Designing a minibinder against a bacterial STAS domain-containing protein

Our target is a bacterial STAS domain-containing protein, and the sequence we use may be just one domain of it: MITGMHLTPIGEGNVLLEPGEGLDASDPDAYLVEMIDRLQQLSARRLIYDLKSIPLIDTLYYEWLLSVNSMCQIAGIEMVVVNIRPPVAYNLALMIKETPPFGCALDVDGAREGNYTSRADFSS

We start from this 93-residue minibinder: NNNFLNQVWLAVFLFLIRYLIALAEGDEEEMERLAEEAGVIEEELDEETGKFTAYFEENGIEFKATLYLPSDFDYEDITPESWYDVEIEVEEV

In silico complex, binder last:
Amino acid sequence: MITGMHLTPIGEGNVLLEPGEGLDASDPDAYLVEMIDRLQQLSARRLIYDLKSIPLIDTLYYEWLLSVNSMCQIAGIEMVVVNIRPPVAYNLALMIKETPPFGCALDVDGAREGNYTSRADFSS
Amino acid sequence: NNNFLNQVWLAVFLFLIRYLIALAEGDEEEMERLAEEAGVIEEELDEETGKFTAYFEENGIEFKATLYLPSDFDYEDITPESWYDVEIEVEEV
Repeated sequence: MITGMHLTPIGEGNVLLEPGEGLDASDPDAYLVEMIDRLQQLSARRLIYDLKSIPLIDTLYYEWLLSVNSMCQIAGIEMVVVNIRPPVAYNLALMIKETPPFGCALDVDGAREGNYTSRADFSS
Repeated sequence: NNNFLNQVWLAVFLFLIRYLIALAEGDEEEMERLAEEAGVIEEELDEETGKFTAYFEENGIEFKATLYLPSDFDYEDITPESWYDVEIEVEEV
């Protein structure tokens, strides 16, 4: 068990990550190696990062999401973020000027079906 | 009919939020840039009902996105807390 998150295999290579109490986004190295080891033990092909319980994010948390995505890419795992609440979307709108490098889907079902855009840009 | 919507919803949501902020600031240059970048056909804000609607066309698919703003939404003081009771709908037209 990794402090501050729950990893639940939900089939077809999908692993659901539910952030919880005690996750310290300011020290990503403390979590990333163990998290990737666990994901590889589960034979994960996709990590679904569920933000349903997260009412607000800041730049440190966004950088944590970027770090998770980078480690997933190195390990051949696709990361998709789901259940972004309106206050979180507002914080993202202020913090970023580009589409996030990880996938974003409306909900878990959308992420499982591969219905998301990881690097698409409306401006193309 | 949900596949395309799942692919675009975050970008649409970010657009609606950024456009509303630009509108509140009176920044017409930013509003034009955002609408062009997002491929917006038409947009409408009804301040009495708090309904902000934008229409998009992408890859031959028309869709509508609507923000439902609460009656106490303060356009002159937008903070993270302003968004707790906001709802969004995205649907194919």

The site has two parts. One is a largely hydrophobic helical stretch of the target, with P86, P87, A89, Y90, L92 and A93. The other is mostly loop, and includes the target's I84, P100, C104 to L106, N115 and Y116. The binder lays its first helix across both, while a binder loop around positions 78 to 84 meets the target's P86, P87 and Y90. All structures and outcomes here are computed predictions, not experimental findings.

We begin with a variant carrying I17V, I21L, I78T and Y84W. Its predicted binding outlook is strongly negative. In the starting binder, I17, I21 and I78 all lie against the target's Y90, I78 also hydrogen bonds to it through the backbone, and Y84 rests on the target's P87. The variant cannot be placed on the target with confidence. Disturbing three neighbours of one tyrosine may be too much, though we cannot single out a mutation. We keep the starting design.

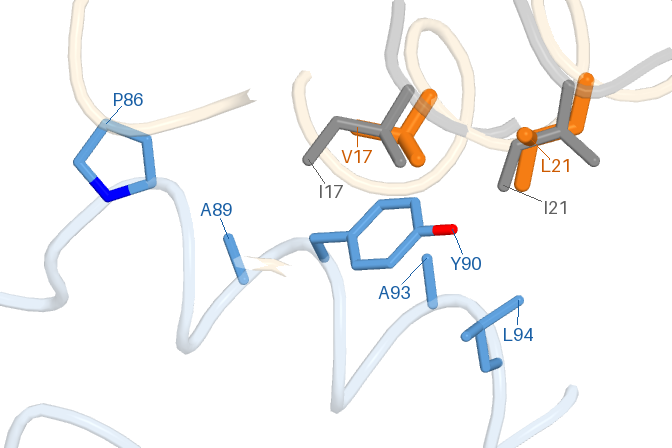
I17V and I21L, with old side chains in gray, new ones in orange, and target residues, including A89, Y90 and A93, in blue. Throughout, dashed lines are the polar contacts of just the one model drawn; the discussion ignores those that don't recur across predictions.

Next come N3A, F13L, P80A and W83F. The modelled grip on the target tightens. In the binder's helix, A3 gives up a hydrogen bond to the target's N115, and L13 keeps target A89 while leaving P86. In its loop, A80 keeps target Y90 but leaves L56, and F83 covers target P86, P87 and Y90 as the tryptophan did. Other contacts go too, including the hydrogen bond from binder N6 to the backbone of target L106. Smaller side chains may let the surfaces settle together, but the contacts alone do not explain the gain. This becomes the best design so far.

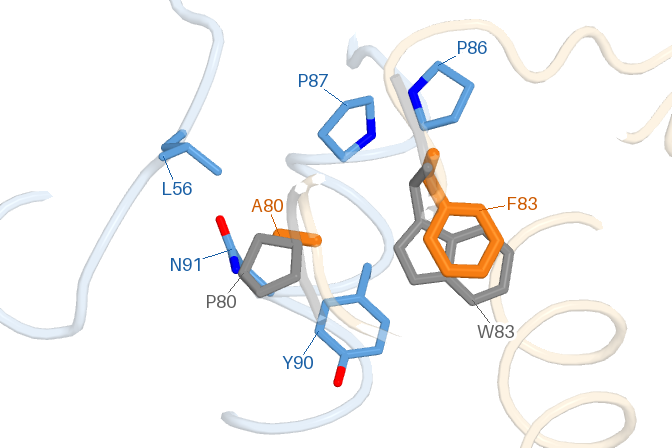
W83F and P80A beside the target's L56, P86, P87 and Y90.

Now take A11V with L14D. The pair likely disfavors complex formation, and heavily. Beforehand, binder A11 touches the target's F122, and binder L14 sits among the target's A89, L92 and A93. Afterwards, no reliable bound arrangement emerges. Burying aspartate among nonpolar side chains means stripping water from a charge with little in return, so L14D is the natural suspect, although the valine could contribute. Neither is kept.

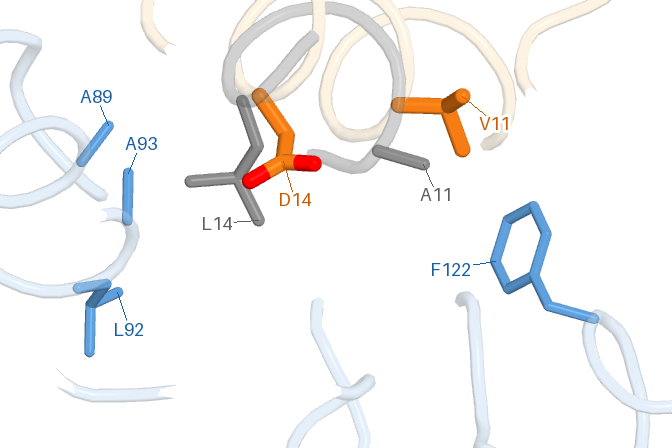
L14D and A11V with the target's A89, L92, A93 and F122.

A quick look at R18V with I21M: in the prediction, they seem to hurt binding badly. Methionine still meets the target's Y90, and valine still meets its A93. What disappears is the arginine's hydrogen bonding to the target backbone at A93 and I96, which a valine side chain cannot supply. That is the likeliest cost, though the two mutations are not separated. We drop both.

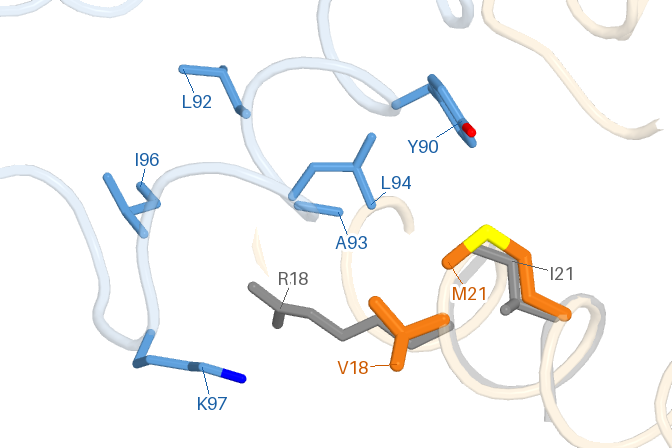
R18V and I21M near the target's Y90, A93, L94 and I96.

With I17M alone, the binder likely ranks above the best design so far. The isoleucine touches the target's A89 and Y90, and methionine keeps both and reaches P86 as well. A longer, flexible side chain with no branch near the backbone plausibly fits this nonpolar patch better. Along the helix, binder N6 regains its hydrogen bond to target L106, while binder L10 and L14 give up some packing. We carry M17 forward.

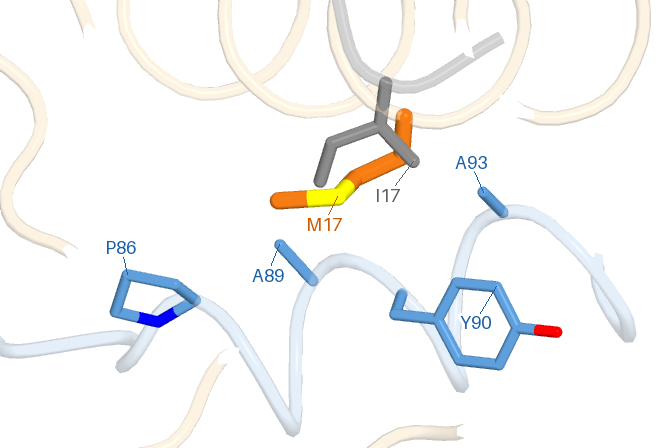
I17M among the target's P86, A89, Y90 and A93.

For N6Y together with W9Y, the computed binding outlook is much poorer. Binder Y6 lies against the target's L106, G110 and N115, but lacks the asparagine's contact with target A105 and its hydrogen bond to the L106 backbone. Binder Y9 touches target L106, as tryptophan does. We have already seen a design improve while losing that bond, so the bulk of Y6 or the change of ring at position 9 may also matter. Both are set aside.

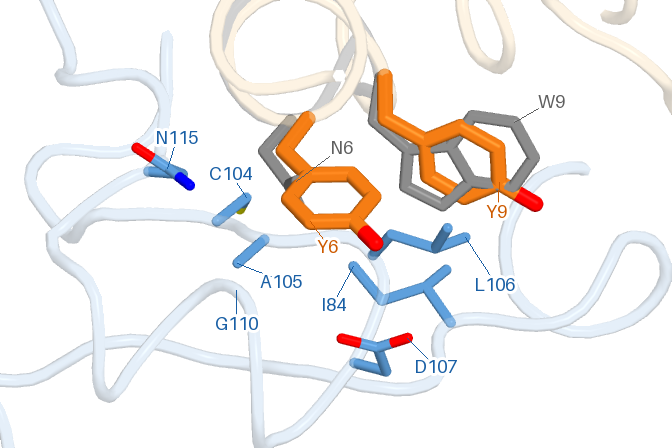
N6Y and W9Y beside the target's A105, L106, G110 and N115.

The next variant combines A3H, W9V, T79L and V86M. Its predicted grip loosens sharply. Yet binder H3 gains hydrogen bonds to the target's E113 and N115, and binder V9 touches target C104 and A105 as well as L106. Binder position 79 only grazes target Y90 either way, and binder M86 largely loses the valine's contact with target P86. Binder Q7 and A80 also lose target Y116 and P87, respectively. This mixed picture does not explain so large a drop, and we keep none of it.

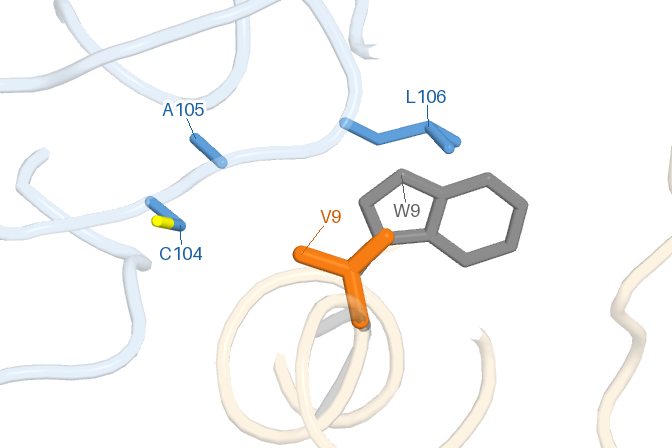
W9V next to the target's C104, A105 and L106.

W9H on its own likely leaves complex formation about where it is. Histidine keeps the contact with the target's L106, so a smaller ring seems sufficient here. Binder N6 loses its hydrogen bond and some packing, while binder Q7 and L10 pick up target N115 and I84, respectively, perhaps in compensation. The tryptophan stays.

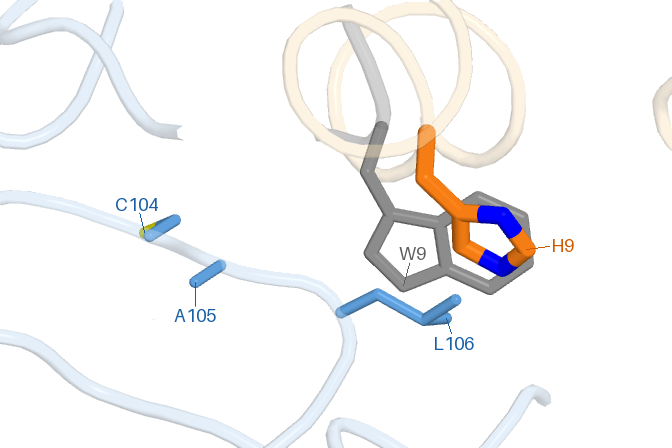
W9H with the target's C104, A105 and L106.

Turning to L13E with A80L, the pair seems to hurt modelled binding. Binder L13 touches the target's I84 and A89, whereas glutamate keeps only A89 and brings a charge to a nonpolar spot. Binder L80 holds target P87 but trades Y90 for L56, and binder R18 loses its hydrogen bond to target A93. Either mutation could be responsible, and neither goes forward.

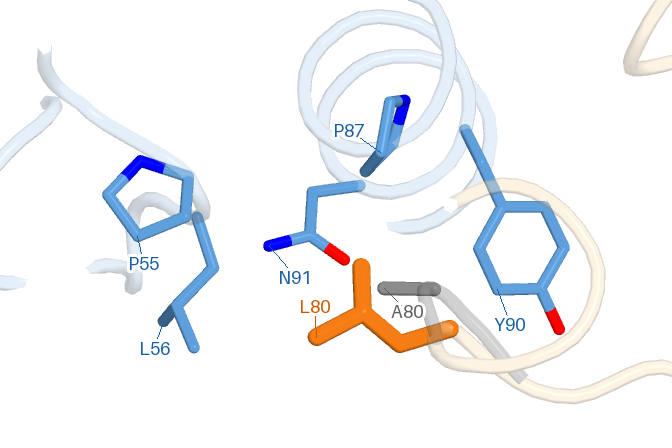
A80L near the target's L56, P87 and Y90.

With L14I and I21W, the binder likely falls far below the best design so far. Binder I14 retains the target's L92 and A93 and adds I96. At binder position 21, isoleucine touches both Y90 and L94 of the target, but tryptophan touches only L94. The large ring may not fit beside the tyrosine, and isoleucine generally suits a helix less well than leucine. We stay with L14 and I21 in the binder.

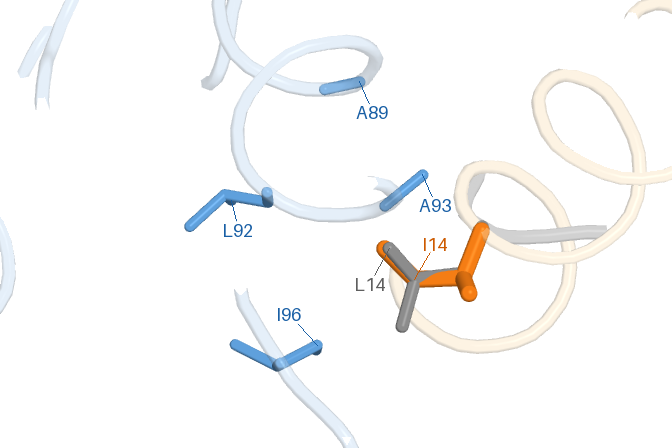
L14I among the target's A89, L92, A93 and I96.

For L10F, the predicted binding outlook is neutral. Leucine rests on the target's P100 and C104, and phenylalanine extends to I84 and L92 too. Meanwhile, binder A3 leaves target N115, and binder N6 loses target A105 and the hydrogen bond to L106. The gains and losses may roughly cancel, and the leucine remains.

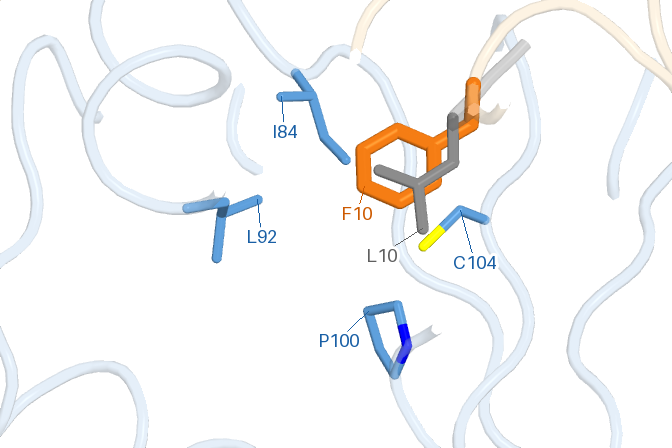
L10F among the target's I84, L92, P100 and C104.

With E42S, the computed grip neither tightens nor loosens appreciably. This position is on the binder's first strand, where neither side chain makes a lasting contact with the target. Binder N6 loses its packing against target L106, to little apparent effect. We do not adopt the serine.

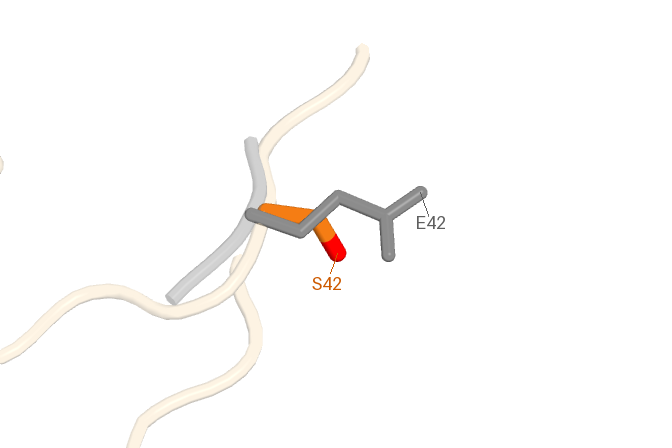
E42S, with no target residue close enough to be drawn.

F4E with Q7K likely favors complex formation. Both are early in the binder's first helix. Position 4 has no stable target contact before or after, and lysine lies against the target's Y116 just as glutamine does, so the contacts offer no explanation. Glutamate and lysine three residues apart can stabilize a helix through a salt bridge, but that is only a possibility here. The pair joins the best design so far.

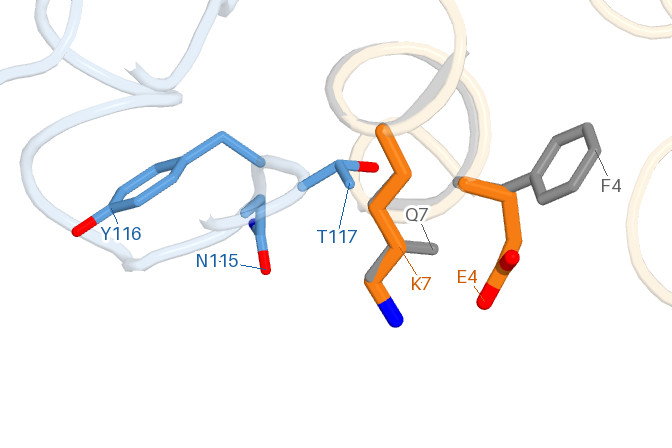
Q7K and F4E with the target's N115, Y116 and T117.

On that design we try W9H with E76K, which seems to weaken predicted binding. Histidine again touches the target's L106, and binder loop position 76 has no consistent partner either way. Some contacts appear elsewhere, but binder A3, N6 and L13 lose target N115, A105 and I84, respectively. Since W9H was neutral earlier, the cost could come from the charge reversal or from the changed background. We keep neither.

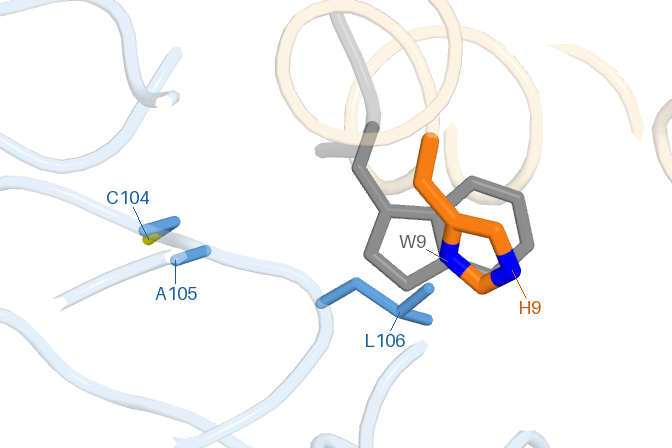
W9H beside the target's C104, A105 and L106.

With L10F and E58A, the binder likely ranks below the best design so far. The ring adds the target's I84, L92 and I96 to the leucine's contacts, while binder N6 loses target A105 and binder I88 loses target P86. Position 58, on the binder's second strand, stays out of the interface. The wider reach brings no net benefit, and both are dropped.

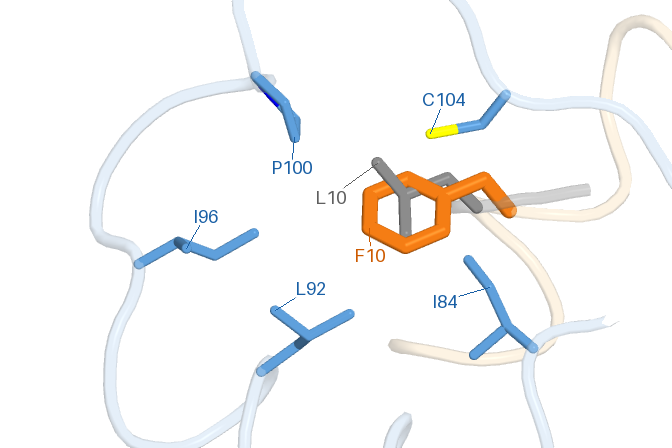
L10F with the target's I84, L92, I96, P100 and C104.

Pair L10F with F56I, and the expected binding outlook is negative. Binder F10 again adds the target's I84 and L92, while binder A3 leaves target N115 and binder N6 loses its hydrogen bond. Position 56, also on the second strand, has no lasting target contact, so any effect there is presumably through the binder's fold. The design is unchanged.

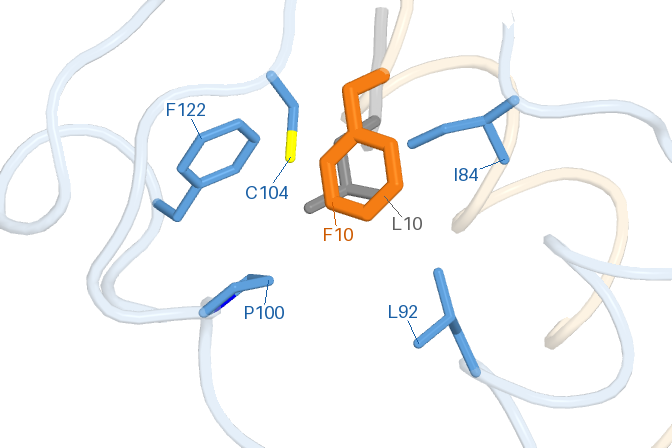
L10F near the target's I84, L92, P100, C104 and F122.

Now L10F goes alone into the binder that carries E4 and K7. The modelled grip loosens. Once more the ring gains the target's I84 and L92, while binder A3 and N6 lose contacts with the target's loop region. Here the cost belongs to L10F itself. Much the same trade was neutral before F4E and Q7K, which suggests that its value depends on the neighbouring helix residues. We retain leucine.

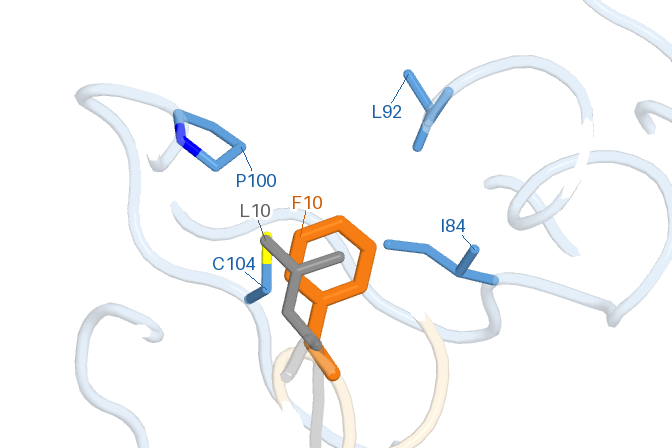
L10F beside the target's I84, L92, P100 and C104.

L10F combined with L16F likely disfavors complex formation. Position 16 is on the binder's first helix but does not engage the target steadily as either residue. Binder F10 makes the same added contacts, with the same losses at binder A3 and N6, so the second ring appears to offer no rescue. Neither is carried forward.

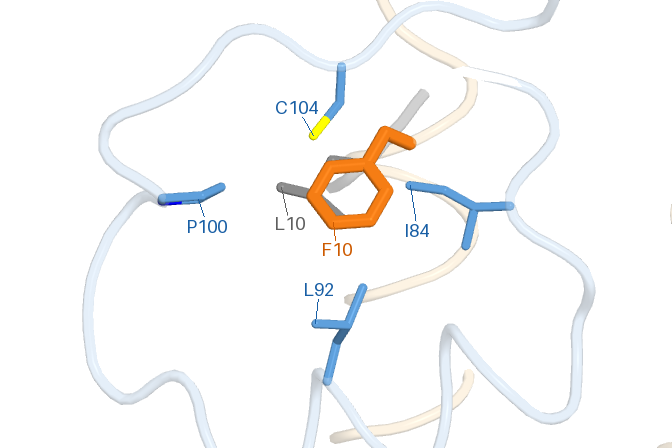
L10F with the target's I84, L92, P100 and C104.

The best design overall therefore carries N3A, F4E, Q7K, F13L, I17M, P80A and W83F. It is predicted to bind far better than the start, with a confidently modelled interface. Here is its sequence: NNAELNKVWLAVLLFLMRYLIALAEGDEEEMERLAEEAGVIEEELDEETGKFTAYFEENGIEFKATLYLPSDFDYEDITAESFYDVEIEVEEV

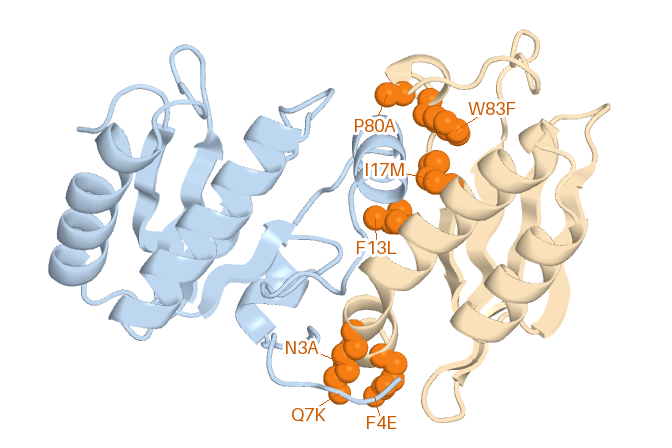
The whole final complex, with the target in pale blue, the binder in pale orange, and side chains that differ from the start as orange spheres.

So what does this target want? The predictions favor nonpolar side chains of moderate size along the binder's first helix: L10 on target P100 and C104, L13 on target I84 and A89, L14 on target L92 and A93, and I21 on target Y90 and L94. Methionine at binder position 17, spanning target P86, A89 and Y90, is the one gain traced to a single mutation. From the binder's loop, I78, a small A80 and an aromatic F83 complete the enclosure of target Y90.

Around that core, the favored binder uses R18 and N6 to hydrogen bond to the target's backbone, W9 to cover target L106, and K7, introduced along with E4, to meet target Y116. The predictions argue against phenylalanine at binder position 10. Less certainly, since these mutations come in groups, they argue against acidic residues at 13 and 14, large rings at 6 and 21, valine at 9, and giving up the arginine at 18. Above all, they favor keeping the packing around the target's Y90 intact, and they do not reward a side chain merely for touching more of the target.